User: The target is the Por secretion system C-terminal sorting domain from Raineya orbicola, possibly one domain of a longer protein. The binder is a nanobody of 116 residues. What does the domain do, and where does the binder sit on it?
Target sequence: MYNPVLENWAVERVYPNPAQNKANIDLVALFDENYTIKLFNLQGIEMYEQKGSINKGFNQIEVQFGNNLPKGTYLLLLTTPSQMYQHKLIVQ
Starting nanobody: EVQLVESGGGLVQAGGSLRLSCAASGSISGIAITGWYRQAPGKQRVVVASIEGSGKTDYSNSVKGRFTISRDNAKNTVYLQMNSLKPEDTAVYYCWLVTLEAPAYWGQGTQVTVSS

In silico complex, binder last:
Amino acid sequence: MYNPVLENWAVERVYPNPAQNKANIDLVALFDENYTIKLFNLQGIEMYEQKGSINKGFNQIEVQFGNNLPKGTYLLLLTTPSQMYQHKLIVQ
Amino acid sequence: EVQLVESGGGLVQAGGSLRLSCAASGSISGIAITGWYRQAPGKQRVVVASIEGSGKTDYSNSVKGRFTISRDNAKNTVYLQMNSLKPEDTAVYYCWLVTLEAPAYWGQGTQVTVSS
């Protein structure tokens, strides 16, 4: 469904895909916000959480989920107080 | 496909309470997280509360202690209990649901108006 609300930030890409122990999120933001990133497994269980800051302008966020995450498909959810973004991430 | 139907909005005096409901219908492969955003007139949409499939909850600072999010899995319904309402809580409240498959689903919104 289309949401007509003005977005603060937009994700340009998430890489690498597949990922091993980390991934990067490139995004551009209109103003500063604090973010939360979560990875959910296919059973909907949160397996990883990371918090940090989005700054106005270009951001490259390194998602450092490490070597202990079981291999498989995850839902990556990036949220801030204003909005959210989801991406399918394959960990191998 | 999933449809979200919000209810429970309305006009209430400051200090009062409302309970919002969001019923999900359709075929759901799995819920990662669901919750509520709100948008006041002329302002950016902001997060209110969320609840994960596991039951883990999170709240914005402006509503902590006053609002409670909960789920009824048998009814595929999420609730937002809003107590001690203030005029600054006036907004359209949108429920949302993130499944394990994209895209996220959004309700059409329900108006909450808190008069002084």

Model: Domains of this family mark bacterial proteins for export through the Por secretion system. The site combines strand residues (Lys38, Phe40, Leu75, Leu77, Gln83, Met84 and Gln86 to Lys88) with loops, chiefly Asn41 to Glu46 and Pro81 to Ser82. It is a greasy surface with charges around it. In the starting model, the binder's Ala32 and Ile33 (CDR1) lie against target Phe40, its Glu52 (CDR2) pairs with target Lys38, and its CDR3 residues Trp96, Val98 and Leu100 meet target Met84, Leu77 and Leu42. From the framework, Val47 pairs backbone to backbone with target Pro81. Numbers simply count along each chain, so they are not a standard antibody scheme. Nothing here has been measured in a laboratory: the structures and the outcomes are all computed.

User: Start with Pro103Arg, in CDR3. The proline only grazes target Gln86. What's the predicted effect of this change on binding to the target?

Model: Positive, and the predicted gain is large, so Arg103 joins the template. Yet Arg103 also only grazes Gln86. The new contacts are elsewhere: the binder's Ile33 reaches target Leu77, and its Ala102 reaches His87 and Lys88. Proline stiffens a backbone, so losing it may let the loop settle better, though the contacts alone don't prove this.

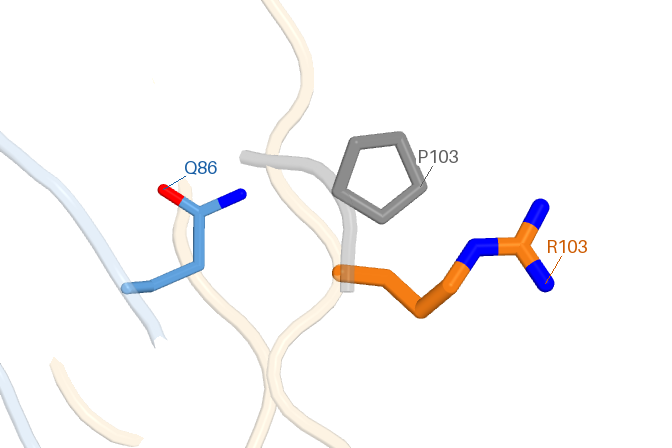
Close-up of Pro103Arg, with the old side chain gray, the new one orange and target residue Gln86 blue. Dashes in these pictures mark polar contacts in a single prediction; the discussion ignores those that don't recur across predictions.

User: Next is Ala104Tyr, near the end of CDR3. The alanine lightly touches target Gln86. I'd welcome your opinion on whether this change pushes the binder's predicted affinity up or down.

Model: Down, the predictions say, by a clear margin, and the template keeps Ala104. Tyr104 does gain contact with target Met84 and Gln86. But the binder's Trp106 loses its own contact with Met84, and Tyr37 loses a hydrogen bond to the backbone of target Thr80. The bulky ring probably crowds its neighbors.

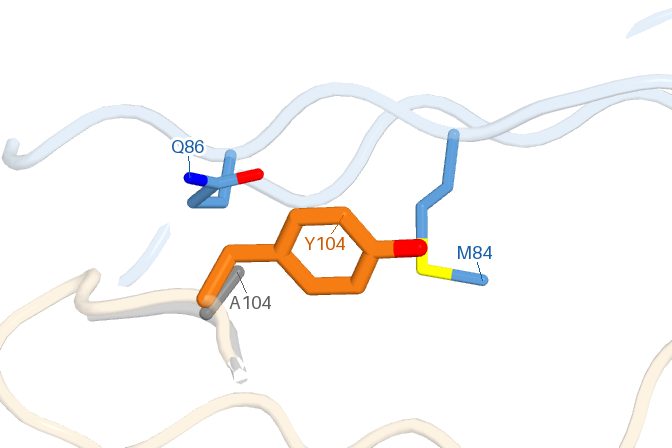
Close-up of Ala104Tyr beside target residues Met84 and Gln86.

User: Now Arg103Lys, which keeps the positive charge at the position changed in the first trial. Arg103 makes only a slight contact with target Gln86. Is this change predicted to weaken or strengthen the binder's grip on the target?

Model: Neither; the predicted grip is essentially unchanged, and the template keeps Arg103. Lys103 has the same slight contact with Gln86. Two side chains of like charge, both at the edge of the interface, would be expected to behave alike.

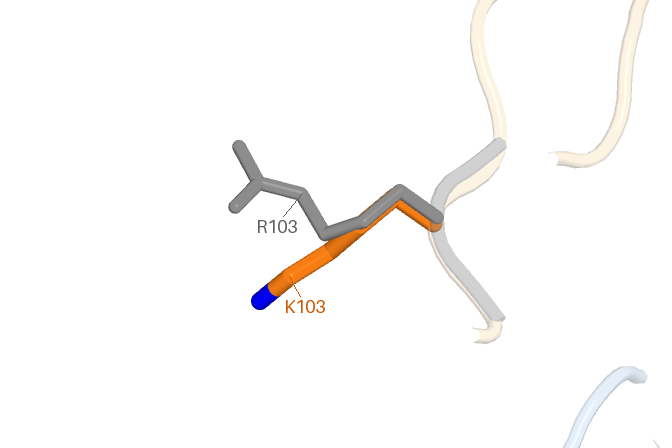
Close-up of Arg103Lys, where no target residue is close enough to be drawn.

User: What about Arg103Phe? It replaces the same lightly placed arginine, near target Gln86, with an uncharged aromatic ring. Does it make the predicted binder–target association less stable?

Model: No, the predicted stability is about the same, and Arg103 stays in the template. Phe103 also just brushes Gln86. Since arginine, lysine and phenylalanine all come out level, neither charge nor aromaticity seems to matter much here.

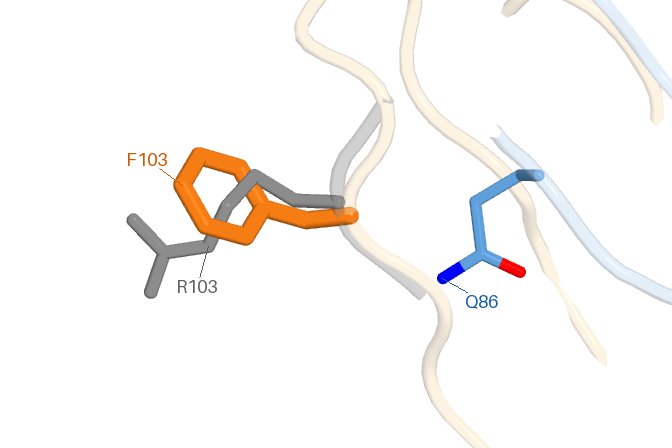
Close-up of Arg103Phe beside target residue Gln86.

User: Move to Leu100Asn, in the middle of CDR3. In the template, Leu100 rests against target Gly44, in the loop that follows Phe40. What's the predicted effect on binding?

Model: Negative, and the predicted loss is large. The template keeps Leu100. The model doesn't place Asn100 reliably, so there are no new contacts to read. A likely reason is that a polar side chain is a poor substitute for a greasy one here.

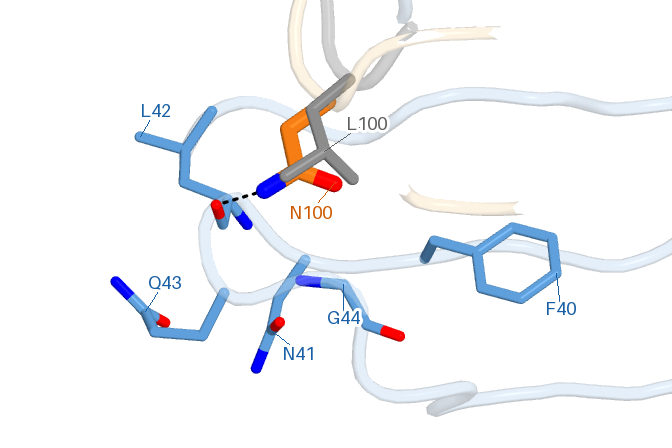
Close-up of Leu100Asn near target residues Phe40, Asn41, Leu42, Gln43 and Gly44.

User: The next trial makes two changes together, Leu100Lys and Arg103Met. Leu100 rests against target Gly44, and Arg103 grazes Gln86. Would you say the pair pushes the predicted affinity up or down?

Model: Down, and far down, in the predictions; neither change is carried forward. Lys100 still lies along target Leu42, Gln43 and Gly44, and the binder's Ile33 gains contact with Phe40, while Met103 holds no lasting contact. Contact count therefore doesn't explain the loss. A charge in place of a greasy side chain at 100 may be to blame, but this trial can't separate the two changes.

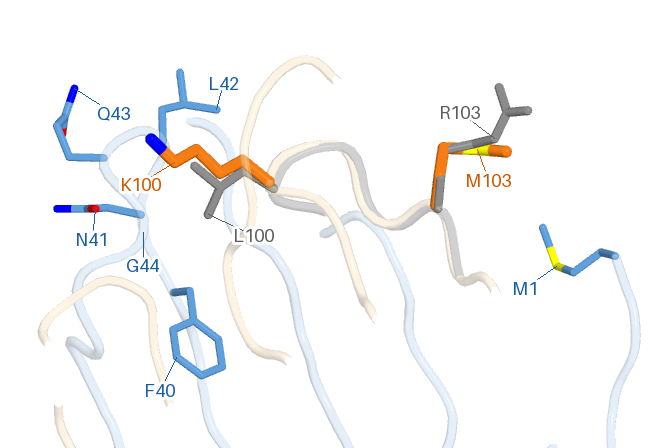
Close-up of Leu100Lys and Arg103Met, with target residues Met1, Phe40, Asn41, Leu42, Gln43 and Gly44.

User: Consider Ala102Val, a modest increase in size. Ala102, in CDR3, sits against target His87 and Lys88. Does this change weaken or strengthen the predicted grip?

Model: It weakens it, clearly, according to the predictions, so Ala102 remains in the template. Val102 touches more of the target than before, adding Leu75 and Gln86 to His87 and Lys88. Meanwhile the binder's Ala32 loses Phe40 and its Leu100 trades Gly44 for Gln43. The extra bulk probably shifts the surrounding contacts.

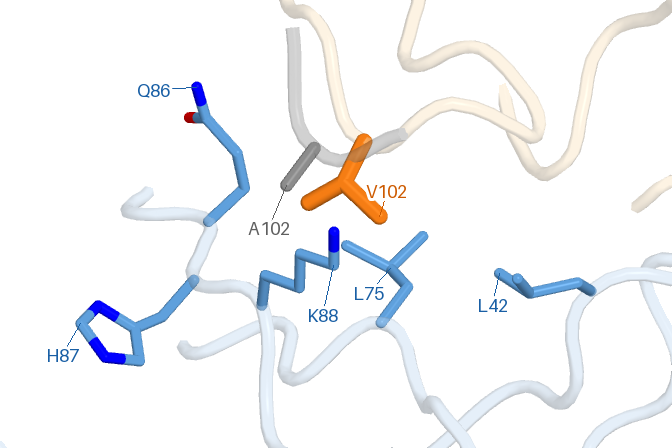
Close-up of Ala102Val with target residues Leu42, Leu75, Gln86, His87 and Lys88.

User: Turn to CDR2 with Glu52Ile. Glu52 forms a salt bridge with target Lys38 and lies against Phe40, but it is also close to the like-charged Glu46. Is the predicted association less stable with this change?

Model: Yes, it is predicted to be much less stable, and Glu52 stays. Ile52 keeps the contact with Phe40 but loses the salt bridge. The binder's Tyr37 also loses its contact with target Ser82 and its hydrogen bonds to the backbones of Thr80 and Gln83. An isoleucine probably cannot satisfy the charged residues around it.

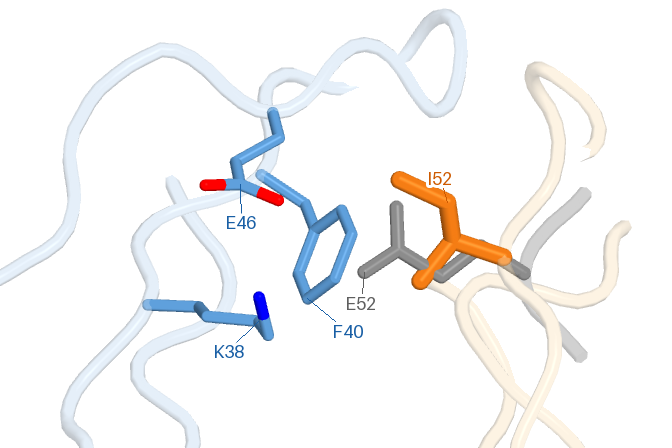
Close-up of Glu52Ile beside target residues Lys38, Phe40 and Glu46.

User: And Glu52Ala, which removes most of the same side chain, along with its salt bridge to target Lys38 and much of its contact with Phe40? What's the predicted effect on binding?

Model: Negative, again with a large predicted loss, and the template is unchanged. Ala52 has only a faint contact with Phe40, and Tyr37 loses the same contacts as in the isoleucine trial. Both replacements lack a polar group, which is the likeliest shared cause.

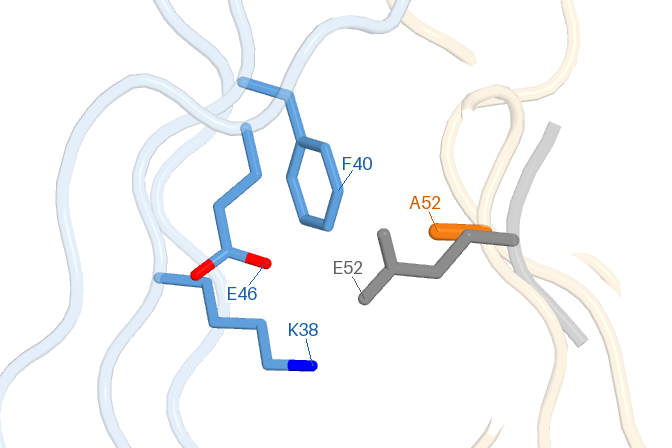
Close-up of Glu52Ala beside target residues Lys38, Phe40 and Glu46.

User: Back in CDR3, Val98Leu is a small step in size between two greasy residues. Val98 nestles against target Leu75, Met84 and Gln86. Do you expect the predicted affinity to go up or down?

Model: Down, by a large predicted margin, so Val98 stays. The model gives no dependable position for Leu98, so its contacts can't be described. As both residues are greasy, size or shape is the likelier problem.

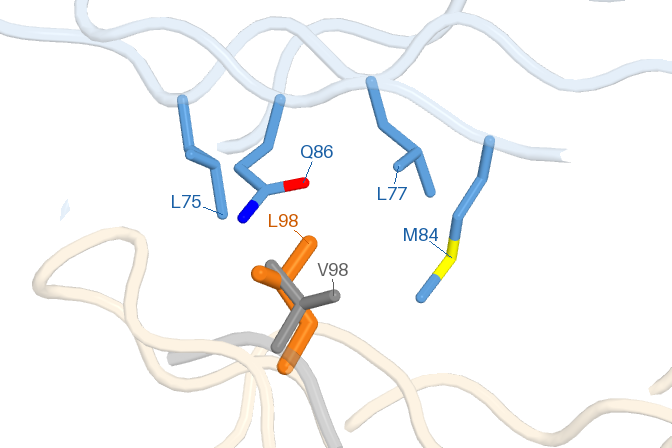
Close-up of Val98Leu with target residues Leu75, Leu77, Met84 and Gln86.

User: Another paired trial combines Glu52Gln and Gly53Tyr in CDR2. Glu52 has its salt bridge to target Lys38, its contact with Phe40 and its closeness to like-charged Glu46; Gly53 has no lasting contact. Do these changes weaken or strengthen the predicted grip?

Model: They strengthen it, a clear predicted improvement, and both enter the template. Gln52 stays against Phe40 and hydrogen-bonds to target Glu46, while Tyr53 lies against Gly44. The binder's Ala102 also reaches Gln86. Gln52 is polar without repelling Glu46, which may help, but the two changes came together and the credit can't be divided.

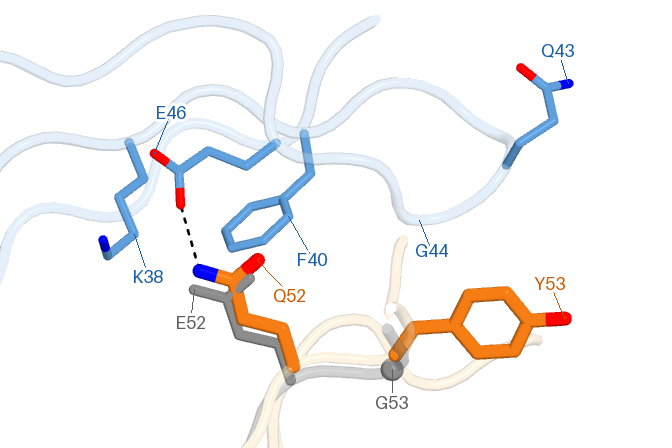
Close-up of Glu52Gln and Gly53Tyr with target residues Lys38, Phe40, Gln43, Gly44 and Glu46.

User: Now Ala32Lys, in CDR1, together with Arg103Gln. Ala32 lies against target Phe40, and Arg103 brushes Gln86. Does the pair make the predicted association less stable?

Model: Yes, much less stable by prediction, and neither change is kept. Neither new side chain is placed with confidence. Lysine is long and charged where a small, nonpolar residue met Phe40, so it is the likelier culprit, though the trial doesn't isolate it.

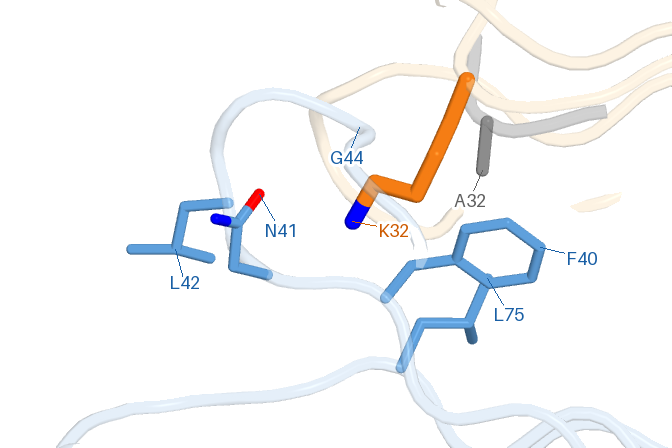
Close-up of Ala32Lys near target residues Phe40, Asn41, Leu42, Gly44 and Leu75.

User: Take Lys56Tyr, also in CDR2. Lys56 forms salt bridges with target Glu46 and Glu49, though it is also near the like-charged Lys38. What's the predicted effect on binding?

Model: Negative, a clear predicted loss, so Lys56 remains. Tyr56 finds no lasting contact with the target. Losing a positive charge that faces two acidic residues is the probable cost.

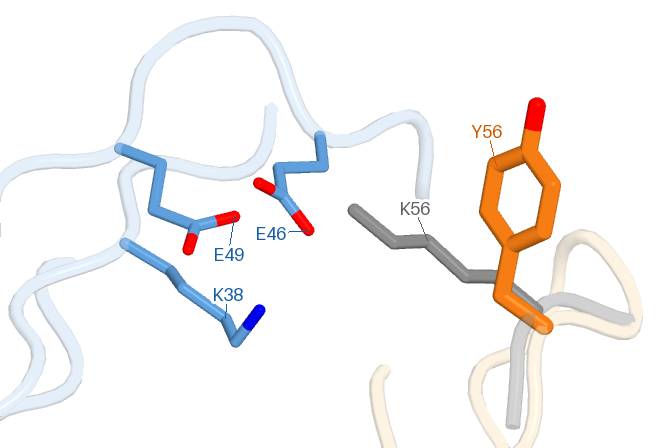
Close-up of Lys56Tyr with target residues Lys38, Glu46 and Glu49.

User: Leu100Val returns to the middle of CDR3 with a slightly smaller greasy residue. Leu100 now touches target Leu42 and Gly44. Does this change push the predicted affinity up or down?

Model: Up, by a clear predicted margin, and Val100 enters the template. Val100 itself keeps Leu42 but gives up Gly44, while the binder's Tyr53 gains contact with target Ile45. Perhaps the smaller side chain stays greasy enough while leaving its neighbors more room.

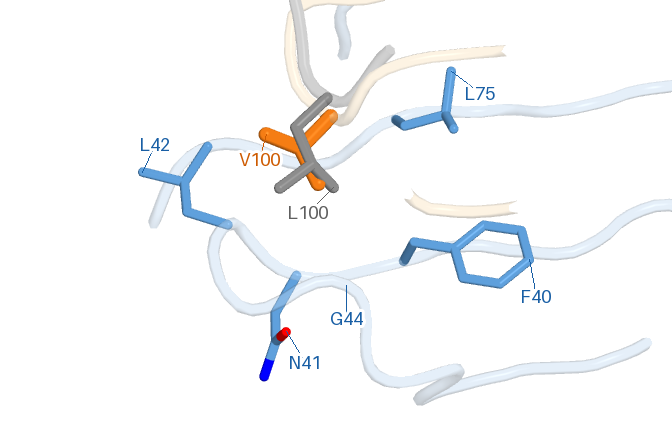
Close-up of Leu100Val with target residues Phe40, Asn41, Leu42, Gly44 and Leu75.

User: What of Ala102Lys? In the template, Ala102 fits against target Gln86, His87 and Lys88. Would this change weaken or strengthen the predicted grip?

Model: It weakens it severely in the predictions, and Ala102 stays. The model offers no trustworthy placement for Lys102. A long, positively charged side chain is probably unwelcome so close to the target's own Lys88.

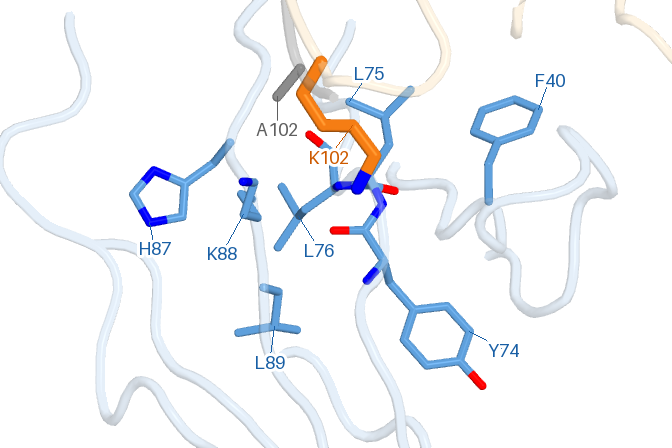
Close-up of Ala102Lys, laid onto the earlier design's pose, with target residues Phe40, Tyr74, Leu75, Leu76, His87, Lys88 and Leu89.

User: Then Tyr53His, in CDR2. Tyr53 rests against target Gly44 and Ile45. Is the predicted association less stable after this change?

Model: No, its predicted stability is about the same, and the template keeps Tyr53. His53 still touches Gly44, loses Ile45, and gains a side-chain hydrogen bond to the backbone of Gln43. One contact seems to make up for the other.

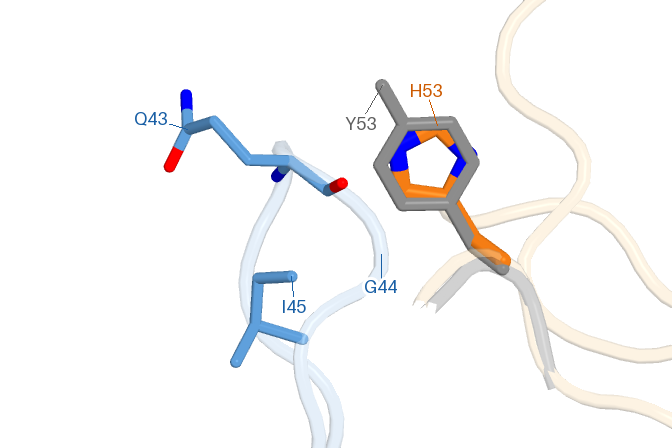
Close-up of Tyr53His with target residues Gln43, Gly44 and Ile45.

User: Which design stands as the best at the end, and how does it differ from the start?

Model: It is the template reached with Leu100Val. It carries four changes, Glu52Gln, Gly53Tyr, Leu100Val and Pro103Arg, and is predicted to bind far better than the starting nanobody.
Final design: EVQLVESGGGLVQAGGSLRLSCAASGSISGIAITGWYRQAPGKQRVVVASIQYSGKTDYSNSVKGRFTISRDNAKNTVYLQMNSLKPEDTAVYYCWLVTVEARAYWGQGTQVTVSS

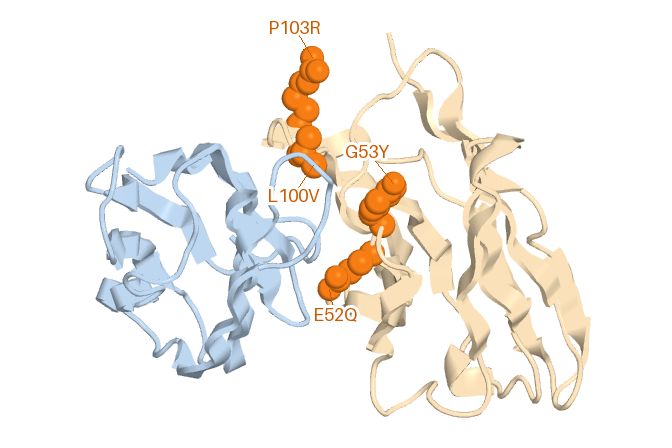
The whole final complex, with the target pale blue, the binder pale orange and the side chains that differ from the start shown as orange spheres.

User: So what does this target want from a binder?

Model: The predictions favor compact, greasy side chains at the center. At 100, valine does better than leucine, asparagine does far worse, and lysine fails in a paired trial. At 98, valine is preferred to leucine. Positions 102 and 104 favor alanine: valine and lysine both lose at 102, as does tyrosine at 104. Alanine also looks right at 32, against Phe40, though lysine was tried there only alongside another change.

CDR2 is where polarity pays. Position 52 seems to need a polar side chain between Lys38 and Glu46; isoleucine and alanine both lose heavily, while glutamine does well in company with Tyr53. At 53, tyrosine and histidine serve equally well beside the Gly44 loop. Position 56 favors lysine over tyrosine, probably for its charge near Glu46 and Glu49.

Position 103 is more forgiving: arginine, lysine and phenylalanine are predicted to be equivalent, and proline is the one to avoid. In the final model, Tyr37, Val47, Trp96 and Trp106 also hold the strand and loop around Pro81 to Met84, and Glu101 pairs with Lys88. None of those five was varied, so keeping them is a sensible default, not a tested rule. Above all, more contacts don't guarantee a better prediction: Ala102Val and Ala104Tyr both touch more of the target at their own positions, and both lose.